# Mutating a minibinder against a Prevotella transcriptional repressor

The target was a transcriptional repressor from Prevotella.

Target sequence: MEATDIITLLSRHGVKPTANRLLVARELDRERRPLSLMELERGILTMDKSSVYRVLTLFREHGLVHVVEGNEGVVSYELCRAGHASEDDDLHPHFYCERCHELTCLEGIAIPDIPLPGEYQRRAVSYVVKGICGKCALKERGHR

Starting binder sequence: QKSEELKKEIQNFFKILAELMGLPPDKEMEEEFFDREDIKALLNSEDPDEAYMKLTYALAKFLEKYKAEKAKQ

Backbone model:
Amino acid sequence: MEATDIITLLSRHGVKPTANRLLVARELDRERRPLSLMELERGILTMDKSSVYRVLTLFREHGLVHVVEGNEGVVSYELCRAGHASEDDDLHPHFYCERCHELTCLEGIAIPDIPLPGEYQRRAVSYVVKGICGKCALKERGHR
Amino acid sequence: QKSEELKKEIQNFFKILAELMGLPPDKEMEEEFFDREDIKALLNSEDPDEAYMKLTYALAKFLEKYKAEKAKQ
């Protein structure tokens, strides 16, 4: 995204475009995958962990990001690309590689609709597939 | 006084956004933006929050145009 696209995105969600907020949004957009707080802090040299966390909290509250849990409770953040209504839902499955520990988006693959029992109320869906990613699988085949 | 505080915020935002876009520091570029009559009018607005939003967008647009013109050379 260009700078005007980021500013427009922030404004559409009711977020004042400050320098720190642009830096976090740009990092999330640039990497095009869910990023942990540690990964964001490392990518943004001018911000400490608490400053990044405050921006992410604001972004979550305004529907700019949603949370993805990859492995062992590690929380990652990704830009919401959908409009409104499903902002807390994953729009696509995610894949966690047990070898390289990367969390990636499986875009173009639908999350199955799972019927709920009785009076259950669905609030959000998170769908993560765990295994060995294509890059790691190829490396293992070539290094056997 | 509010106008001066708004200008300082926008000047700081200018520097950071230019760096984000890969543009080197350039006093002449900054002066070209702030010398515009529409920008001066926004800096003197009665509503600094609305002015801030308009100024940040106008600034981003200015820098995108500036970068595009350099790329053609």

All structures and binding outcomes here were predicted by computation, and none was measured in an experiment.

## 1. Methionine 53 to threonine

Mutating the binder's methionine 53 to threonine produced weaker predicted binding than the starting design, which served as the first reference. Met53 had rested against target Ser11, Lys16 and Pro17, whereas threonine only grazed Ser11 and Pro17, probably because it was too short.

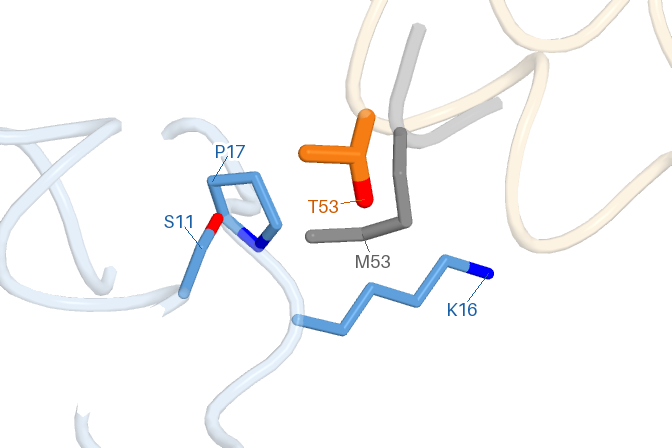
Methionine 53 to threonine, with the old side chain in gray, the new one in orange, and target Ser11, Lys16 and Pro17 in blue. These views use one predicted model apiece and draw its polar contacts as dashes; the text counts only contacts that most of the models share.

## 2. Lysine 61 to proline

The lysine 61 to proline variant was a weaker predicted binder than the reference. Lys61 had hardly reached target Thr4, but nearby binder residues Tyr57 and Ala60 lost contact with target Thr4 and Ala3, respectively. Proline lacks a backbone amide hydrogen and may have distorted helix 4.

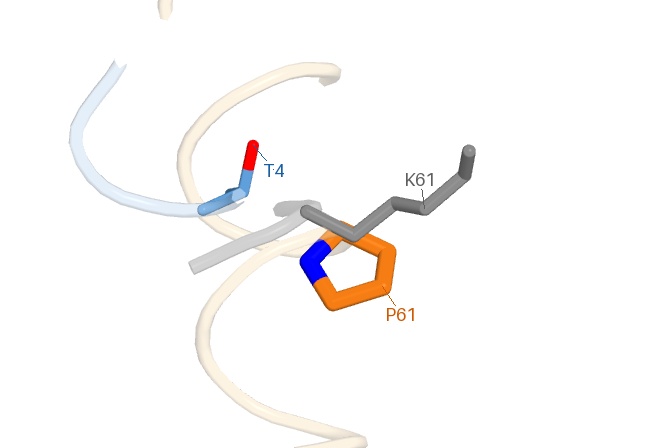
Lysine 61 to proline, beside target Thr4.

## 3. Tyrosine 57 to isoleucine

With tyrosine 57 changed to isoleucine, the binder was expected to associate less readily than the reference. The tyrosine had lain against target Thr4, while isoleucine merely brushed target Ile7 and Ser11. An aromatic ring may span the gap from helix 4 better.

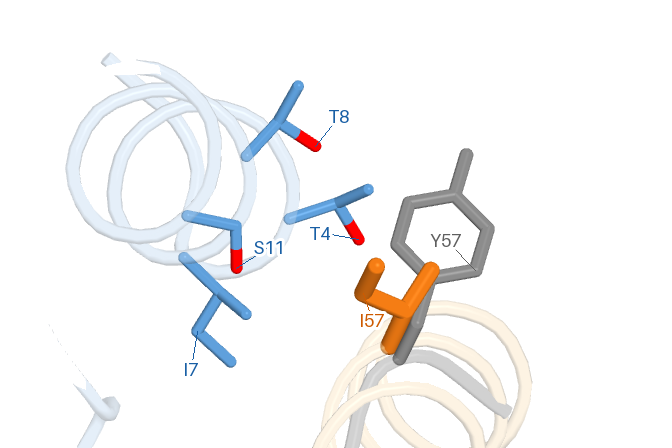
Tyrosine 57 to isoleucine, with target Thr4, Ile7, Thr8 and Ser11.

## 4. Mutations at 9, 17, 53 and 56

Changing glutamate 9 to tyrosine, leucine 17 to valine, methionine 53 to asparagine and threonine 56 to tryptophan produced far weaker predicted binding. Binder Met53 and Thr56 had both covered target Pro17. The variant could not be placed reliably on the target, so no new contacts were available to explain the loss.

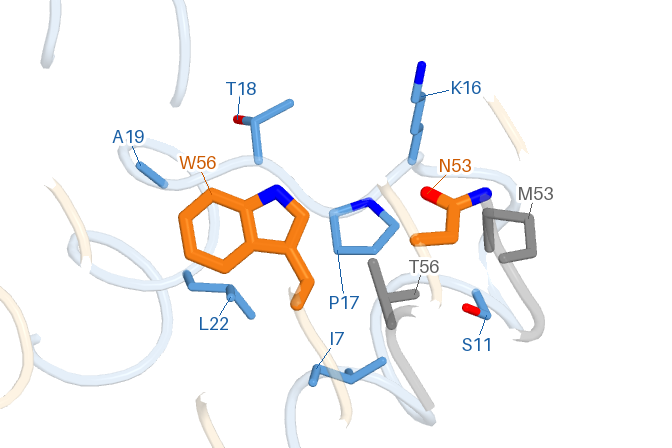
Threonine 56 to tryptophan and methionine 53 to asparagine, near target Ile7, Ser11, Lys16 and Pro17.

## 5. Alanine 60 to glutamine

The alanine 60 to glutamine variant was about level with the reference in predicted binding and was not kept. This helix 4 position shifted from target Ala3 and Thr4 to Thr4 and Ile7. New packing by binder helix 1 may have offset contacts lost by binder Met53 and Tyr57.

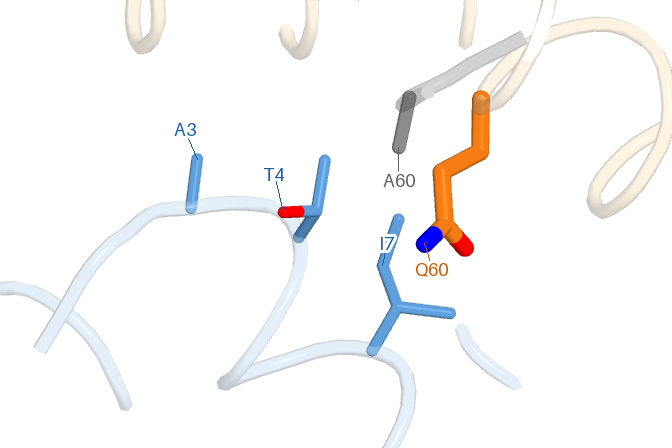
Alanine 60 to glutamine, with target Ala3, Thr4 and Ile7.

## 6. Alanine 60 to isoleucine

With alanine 60 changed to isoleucine, the binder was predicted to associate much less readily. Like glutamine, isoleucine met target Thr4 and Ile7, but here binder Glu64 lost its hydrogen bonds to the backbone of target Ala3 and Thr4. Branching close to the helix may have crowded this spot.

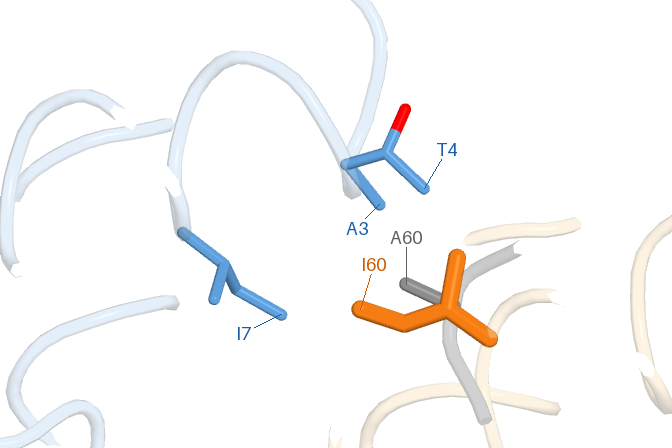
Alanine 60 to isoleucine, with target Ala3, Thr4 and Ile7.

## 7. Alanine 60 to asparagine

Mutating alanine 60 to asparagine produced far weaker computed binding. Alanine had sat against target Ala3 and Thr4, but no dependable bound structure emerged for asparagine. Since the larger glutamine was tolerated, size alone did not explain the result.

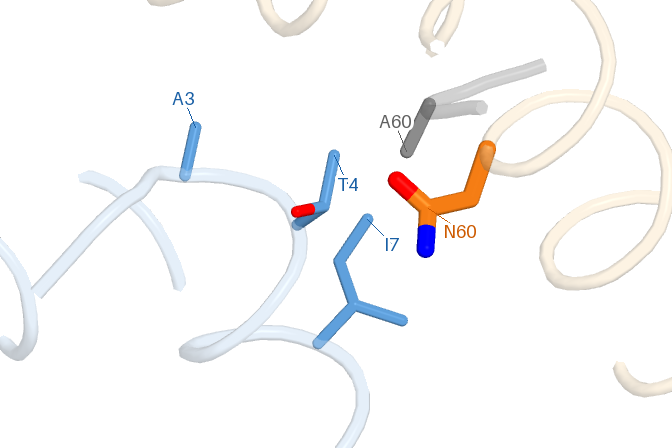
Alanine 60 to asparagine, with target Ala3, Thr4 and Ile7.

## 8. Isoleucine 16 to valine

The isoleucine 16 to valine variant differed little from the reference in predicted binding and was set aside. Valine retained the contact with target Ala19 and also met target Leu23, suggesting that a smaller branched side chain sufficed at this helix 1 position.

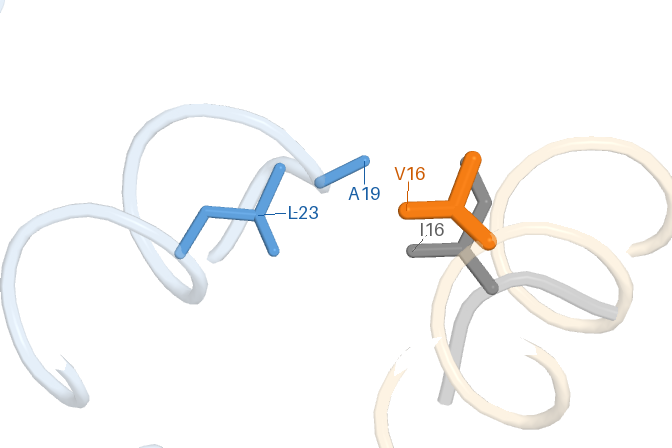
Isoleucine 16 to valine, facing target Ala19 and Leu23.

## 9. Mutations at 13, 56, 57 and 64

With phenylalanine 13 to methionine, threonine 56 to glutamine, tyrosine 57 to tryptophan and glutamate 64 to asparagine, the binder was expected to associate far less readily. All the replaced residues had touched the target, and Glu64 had hydrogen bonded to it. The modelled complex was too uncertain to interpret, and no single mutation could be blamed.

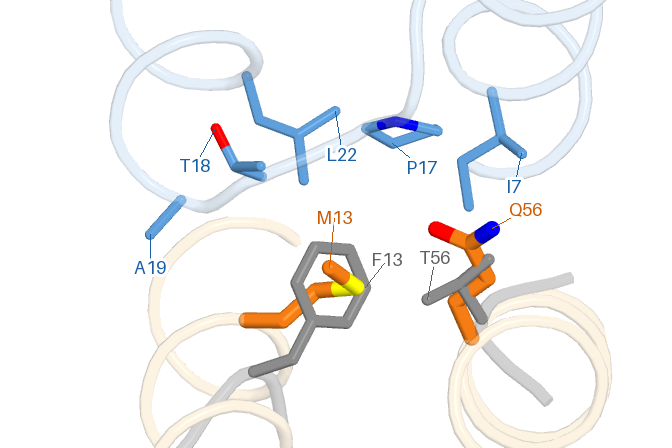
Phenylalanine 13 to methionine and threonine 56 to glutamine, near target Ile7, Pro17, Thr18 and Leu22.

## 10. Phenylalanine 13 to valine

Changing phenylalanine 13 to valine produced tighter predicted binding, and this variant became the reference. The ring had pressed against target Ile7, Thr18 and Leu22, whereas valine only skimmed target Pro17, Ala19 and Leu22. However, binder Ile16 gained contact with target Leu23, and binder Leu17 with target Leu22. Removing the bulky ring may have let the rest of helix 1 settle more snugly.

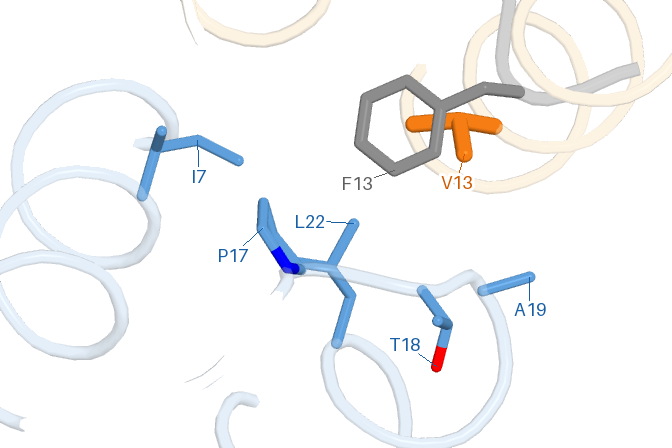
Phenylalanine 13 to valine, with target Ile7, Pro17, Thr18, Ala19 and Leu22.

## 11. Mutations at 16, 20, 57 and 64

The variant combining isoleucine 16 to threonine, leucine 20 to isoleucine, tyrosine 57 to phenylalanine and glutamate 64 to lysine was a stronger predicted binder than the reference. It took over that role, carrying Val13 along.

Binder Thr16 still met target Ala19 and Leu23. Binder Ile20 held on to target Leu23 and Arg26 and added Ala3 and Leu22, while binder Phe57 kept target Ile7 but left Thr4. Position 64 gave up its hydrogen bonds to target Ala3 and Thr4, but replaced a like-charge pairing with target Glu2 by a salt bridge. Better charge matching and broader nonpolar packing were both plausible causes, though neither was isolated.

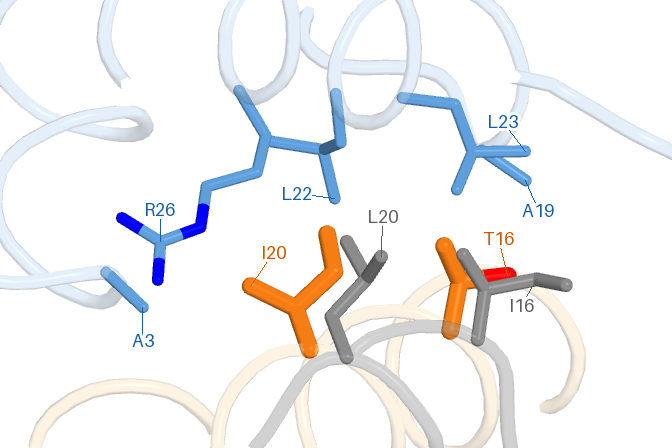
Leucine 20 to isoleucine and isoleucine 16 to threonine, with target Ala3, Ala19, Leu22, Leu23 and Arg26.

## 12. Mutations at 12, 52, 56 and 57

With asparagine 12 to aspartate, tyrosine 52 to glutamate, threonine 56 to isoleucine and phenylalanine 57 to leucine, the binder was predicted to associate less readily than the new reference. Position 52 lost its packing and hydrogen bond with target Pro17 and formed a salt bridge to target Lys16, while binder Glu9 lost its own bridge to that lysine. Binder Leu57 scarcely reached target Ile7, and positions 12 and 56 kept their partners. Any of the losses could have contributed.

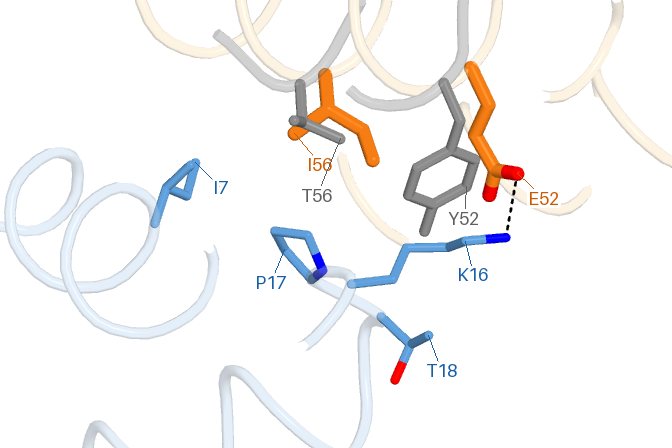
Tyrosine 52 to glutamate and threonine 56 to isoleucine, with target Ile7, Lys16, Pro17 and Thr18.

## 13. Tyrosine 52 to leucine

Mutating tyrosine 52 to leucine produced far weaker predicted binding. From helix 4, the tyrosine had lain along target Lys16 and Pro17 and hydrogen bonded to the Pro17 backbone. Leucine, which has neither ring nor hydroxyl, kept only the Pro17 packing. Target Lys16 switched its salt bridge from binder Glu9 to Asp49, apparently without making up the loss.

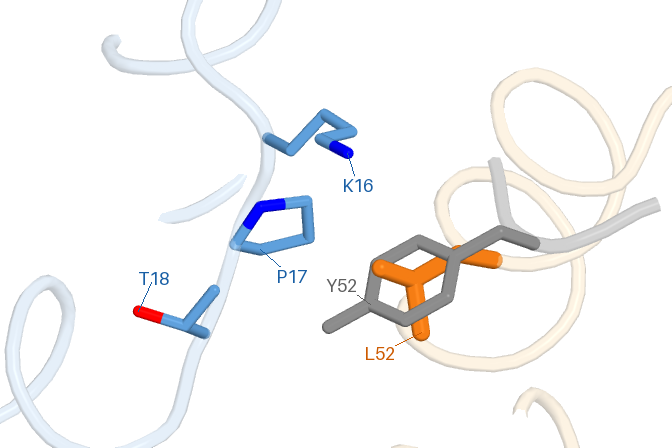
Tyrosine 52 to leucine, beside target Lys16, Pro17 and Thr18.

## 14. Mutations at 9, 17, 20 and 52

The variant with glutamate 9 to leucine, leucine 17 to phenylalanine, isoleucine 20 to glycine and tyrosine 52 to arginine was a much weaker predicted binder than the reference. It lacked the acid that had paired with target Lys16, the side chain spanning target Ala3, Leu22, Leu23 and Arg26, and the ring on target Pro17. No trustworthy complex was obtained, so its own contacts remained unknown.

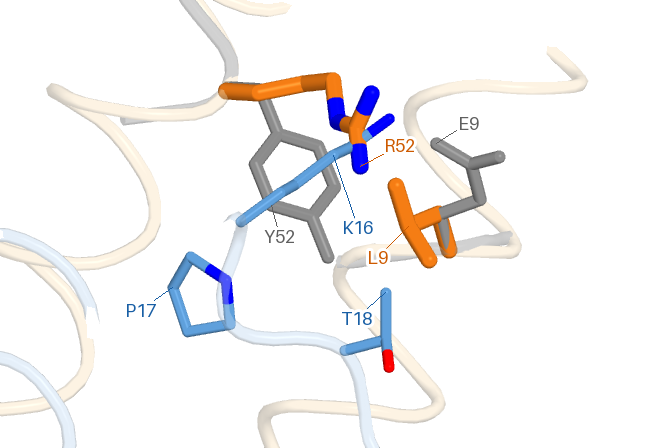
Tyrosine 52 to arginine and glutamate 9 to leucine, overlaid on the reference pose near target Lys16, Pro17 and Thr18.

## 15. Threonine 16 to methionine

With threonine 16 changed to methionine, the binder was expected to associate far less readily. Methionine still touched target Ala19 and Leu23, but binder Ile20 lost target Ala3 and Leu22, and binder Met21 lost target Thr4. The longer side chain may have propped helix 1 away from the surface.

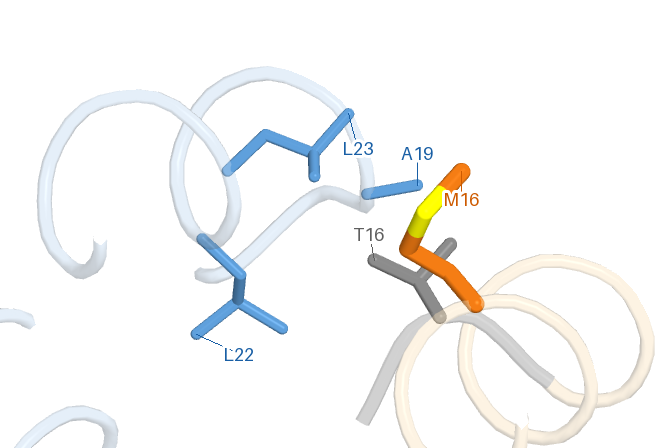
Threonine 16 to methionine, facing target Ala19, Leu22 and Leu23.

## 16. Tyrosine 52 to glutamate

On its own, tyrosine 52 to glutamate produced far weaker computed binding. Glutamate made a salt bridge with target Lys16 but gave up both the packing and the backbone hydrogen bond at target Pro17. As with leucine, the result suggested that this target loop favored tyrosine's combination of ring and hydroxyl.

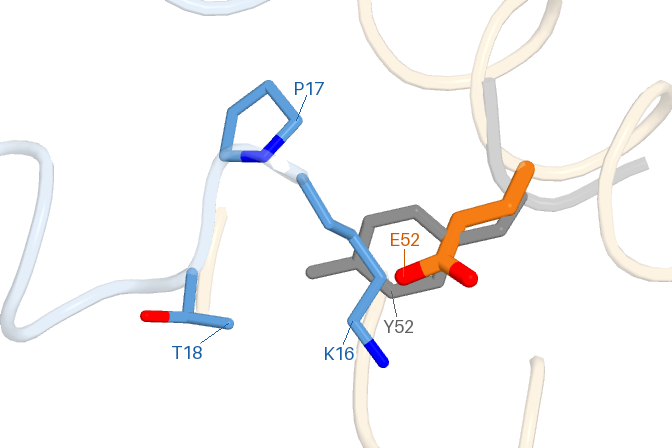
Tyrosine 52 to glutamate, beside target Lys16, Pro17 and Thr18.

## 17. Mutations at 9, 52, 56 and 60

The variant carrying glutamate 9 to tyrosine, tyrosine 52 to leucine, threonine 56 to valine and alanine 60 to leucine was a far weaker predicted binder than the reference. Binder Tyr9 hydrogen bonded to the backbone of target Pro17, but the salt bridge to target Lys16 was gone and binder Leu52 had no lasting contact. Binder Val56 kept target Ile7 and Pro17, and binder Leu60 added target Ala3 and Ile7. The extra contacts apparently could not replace those lost.

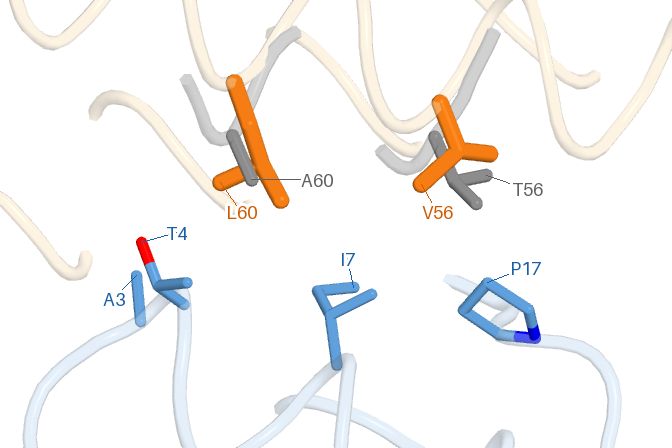
Alanine 60 to leucine and threonine 56 to valine, with target Ala3, Thr4, Ile7 and Pro17.

## 18. Phenylalanine 57 to tyrosine

With phenylalanine 57 returned to tyrosine, the binder was predicted to associate about as readily as the reference, so phenylalanine stayed. Both rings leaned on target Ile7. The hydroxyl added a hydrogen bond to target Ser11 without clear benefit, suggesting that the ring mattered more.

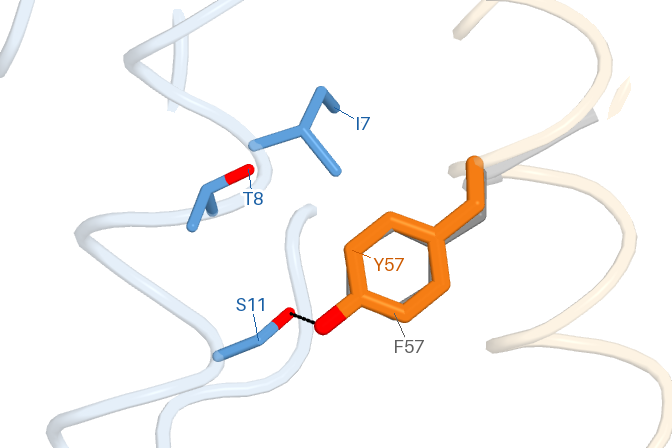
Phenylalanine 57 to tyrosine, with target Ile7, Thr8 and Ser11.

## 19. Methionine 53 to valine

Changing methionine 53 to valine produced weaker predicted binding. Methionine had reached target Pro17, whereas valine made no consistent contact with the target. As with threonine earlier, a short branched side chain seemed unable to bridge the distance.

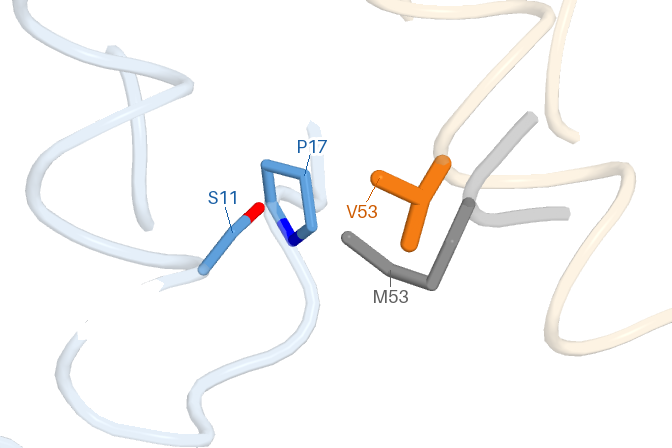
Methionine 53 to valine, near target Ser11 and Pro17.

## The best design and what the target favored

Variant 11 was the best design, with far stronger predicted binding than the start and a confidently modelled interface. It carried phenylalanine 13 to valine, isoleucine 16 to threonine, leucine 20 to isoleucine, tyrosine 57 to phenylalanine and glutamate 64 to lysine.

Final binder sequence: QKSEELKKEIQNVFKTLAEIMGLPPDKEMEEEFFDREDIKALLNSEDPDEAYMKLTFALAKFLKKYKAEKAKQ

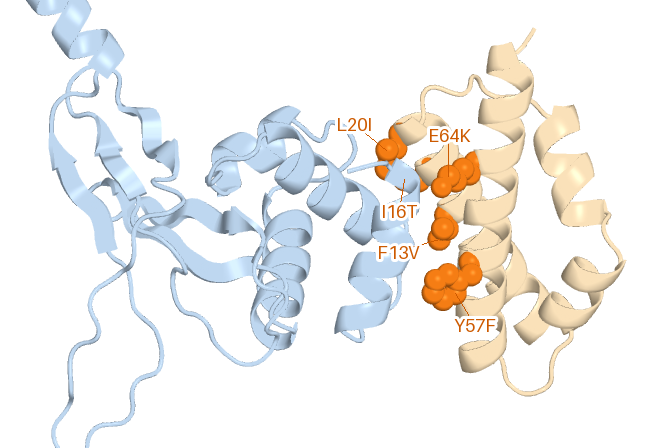
The final complex, with the target in pale blue, the binder in pale orange and the side chains that differ from the start as orange spheres.

On binder helix 4, the predictions favored Tyr52 to cover target Lys16 and Pro17 and hydrogen bond to that loop's backbone, with the long Met53 alongside. Position 57 suited an aromatic ring against target Ile7, and position 60 suited alanine or glutamine beside target Thr4. Binder Thr56 spanned target Ile7 and Pro17 but was never mutated alone.

On helix 1, they favored compact side chains at 13 and 16, with Ile20 reaching across target Ala3, Leu22, Leu23 and Arg26. The best design also paired binder Glu9 with target Lys16 and binder Lys64 with target Glu2, although the separate contributions of positions 9, 20 and 64 were not established.

The predictions argued against phenylalanine at 13, methionine at 16, leucine or glutamate at 52, short branched residues at 53, isoleucine at 57, isoleucine or asparagine at 60, and proline at 61.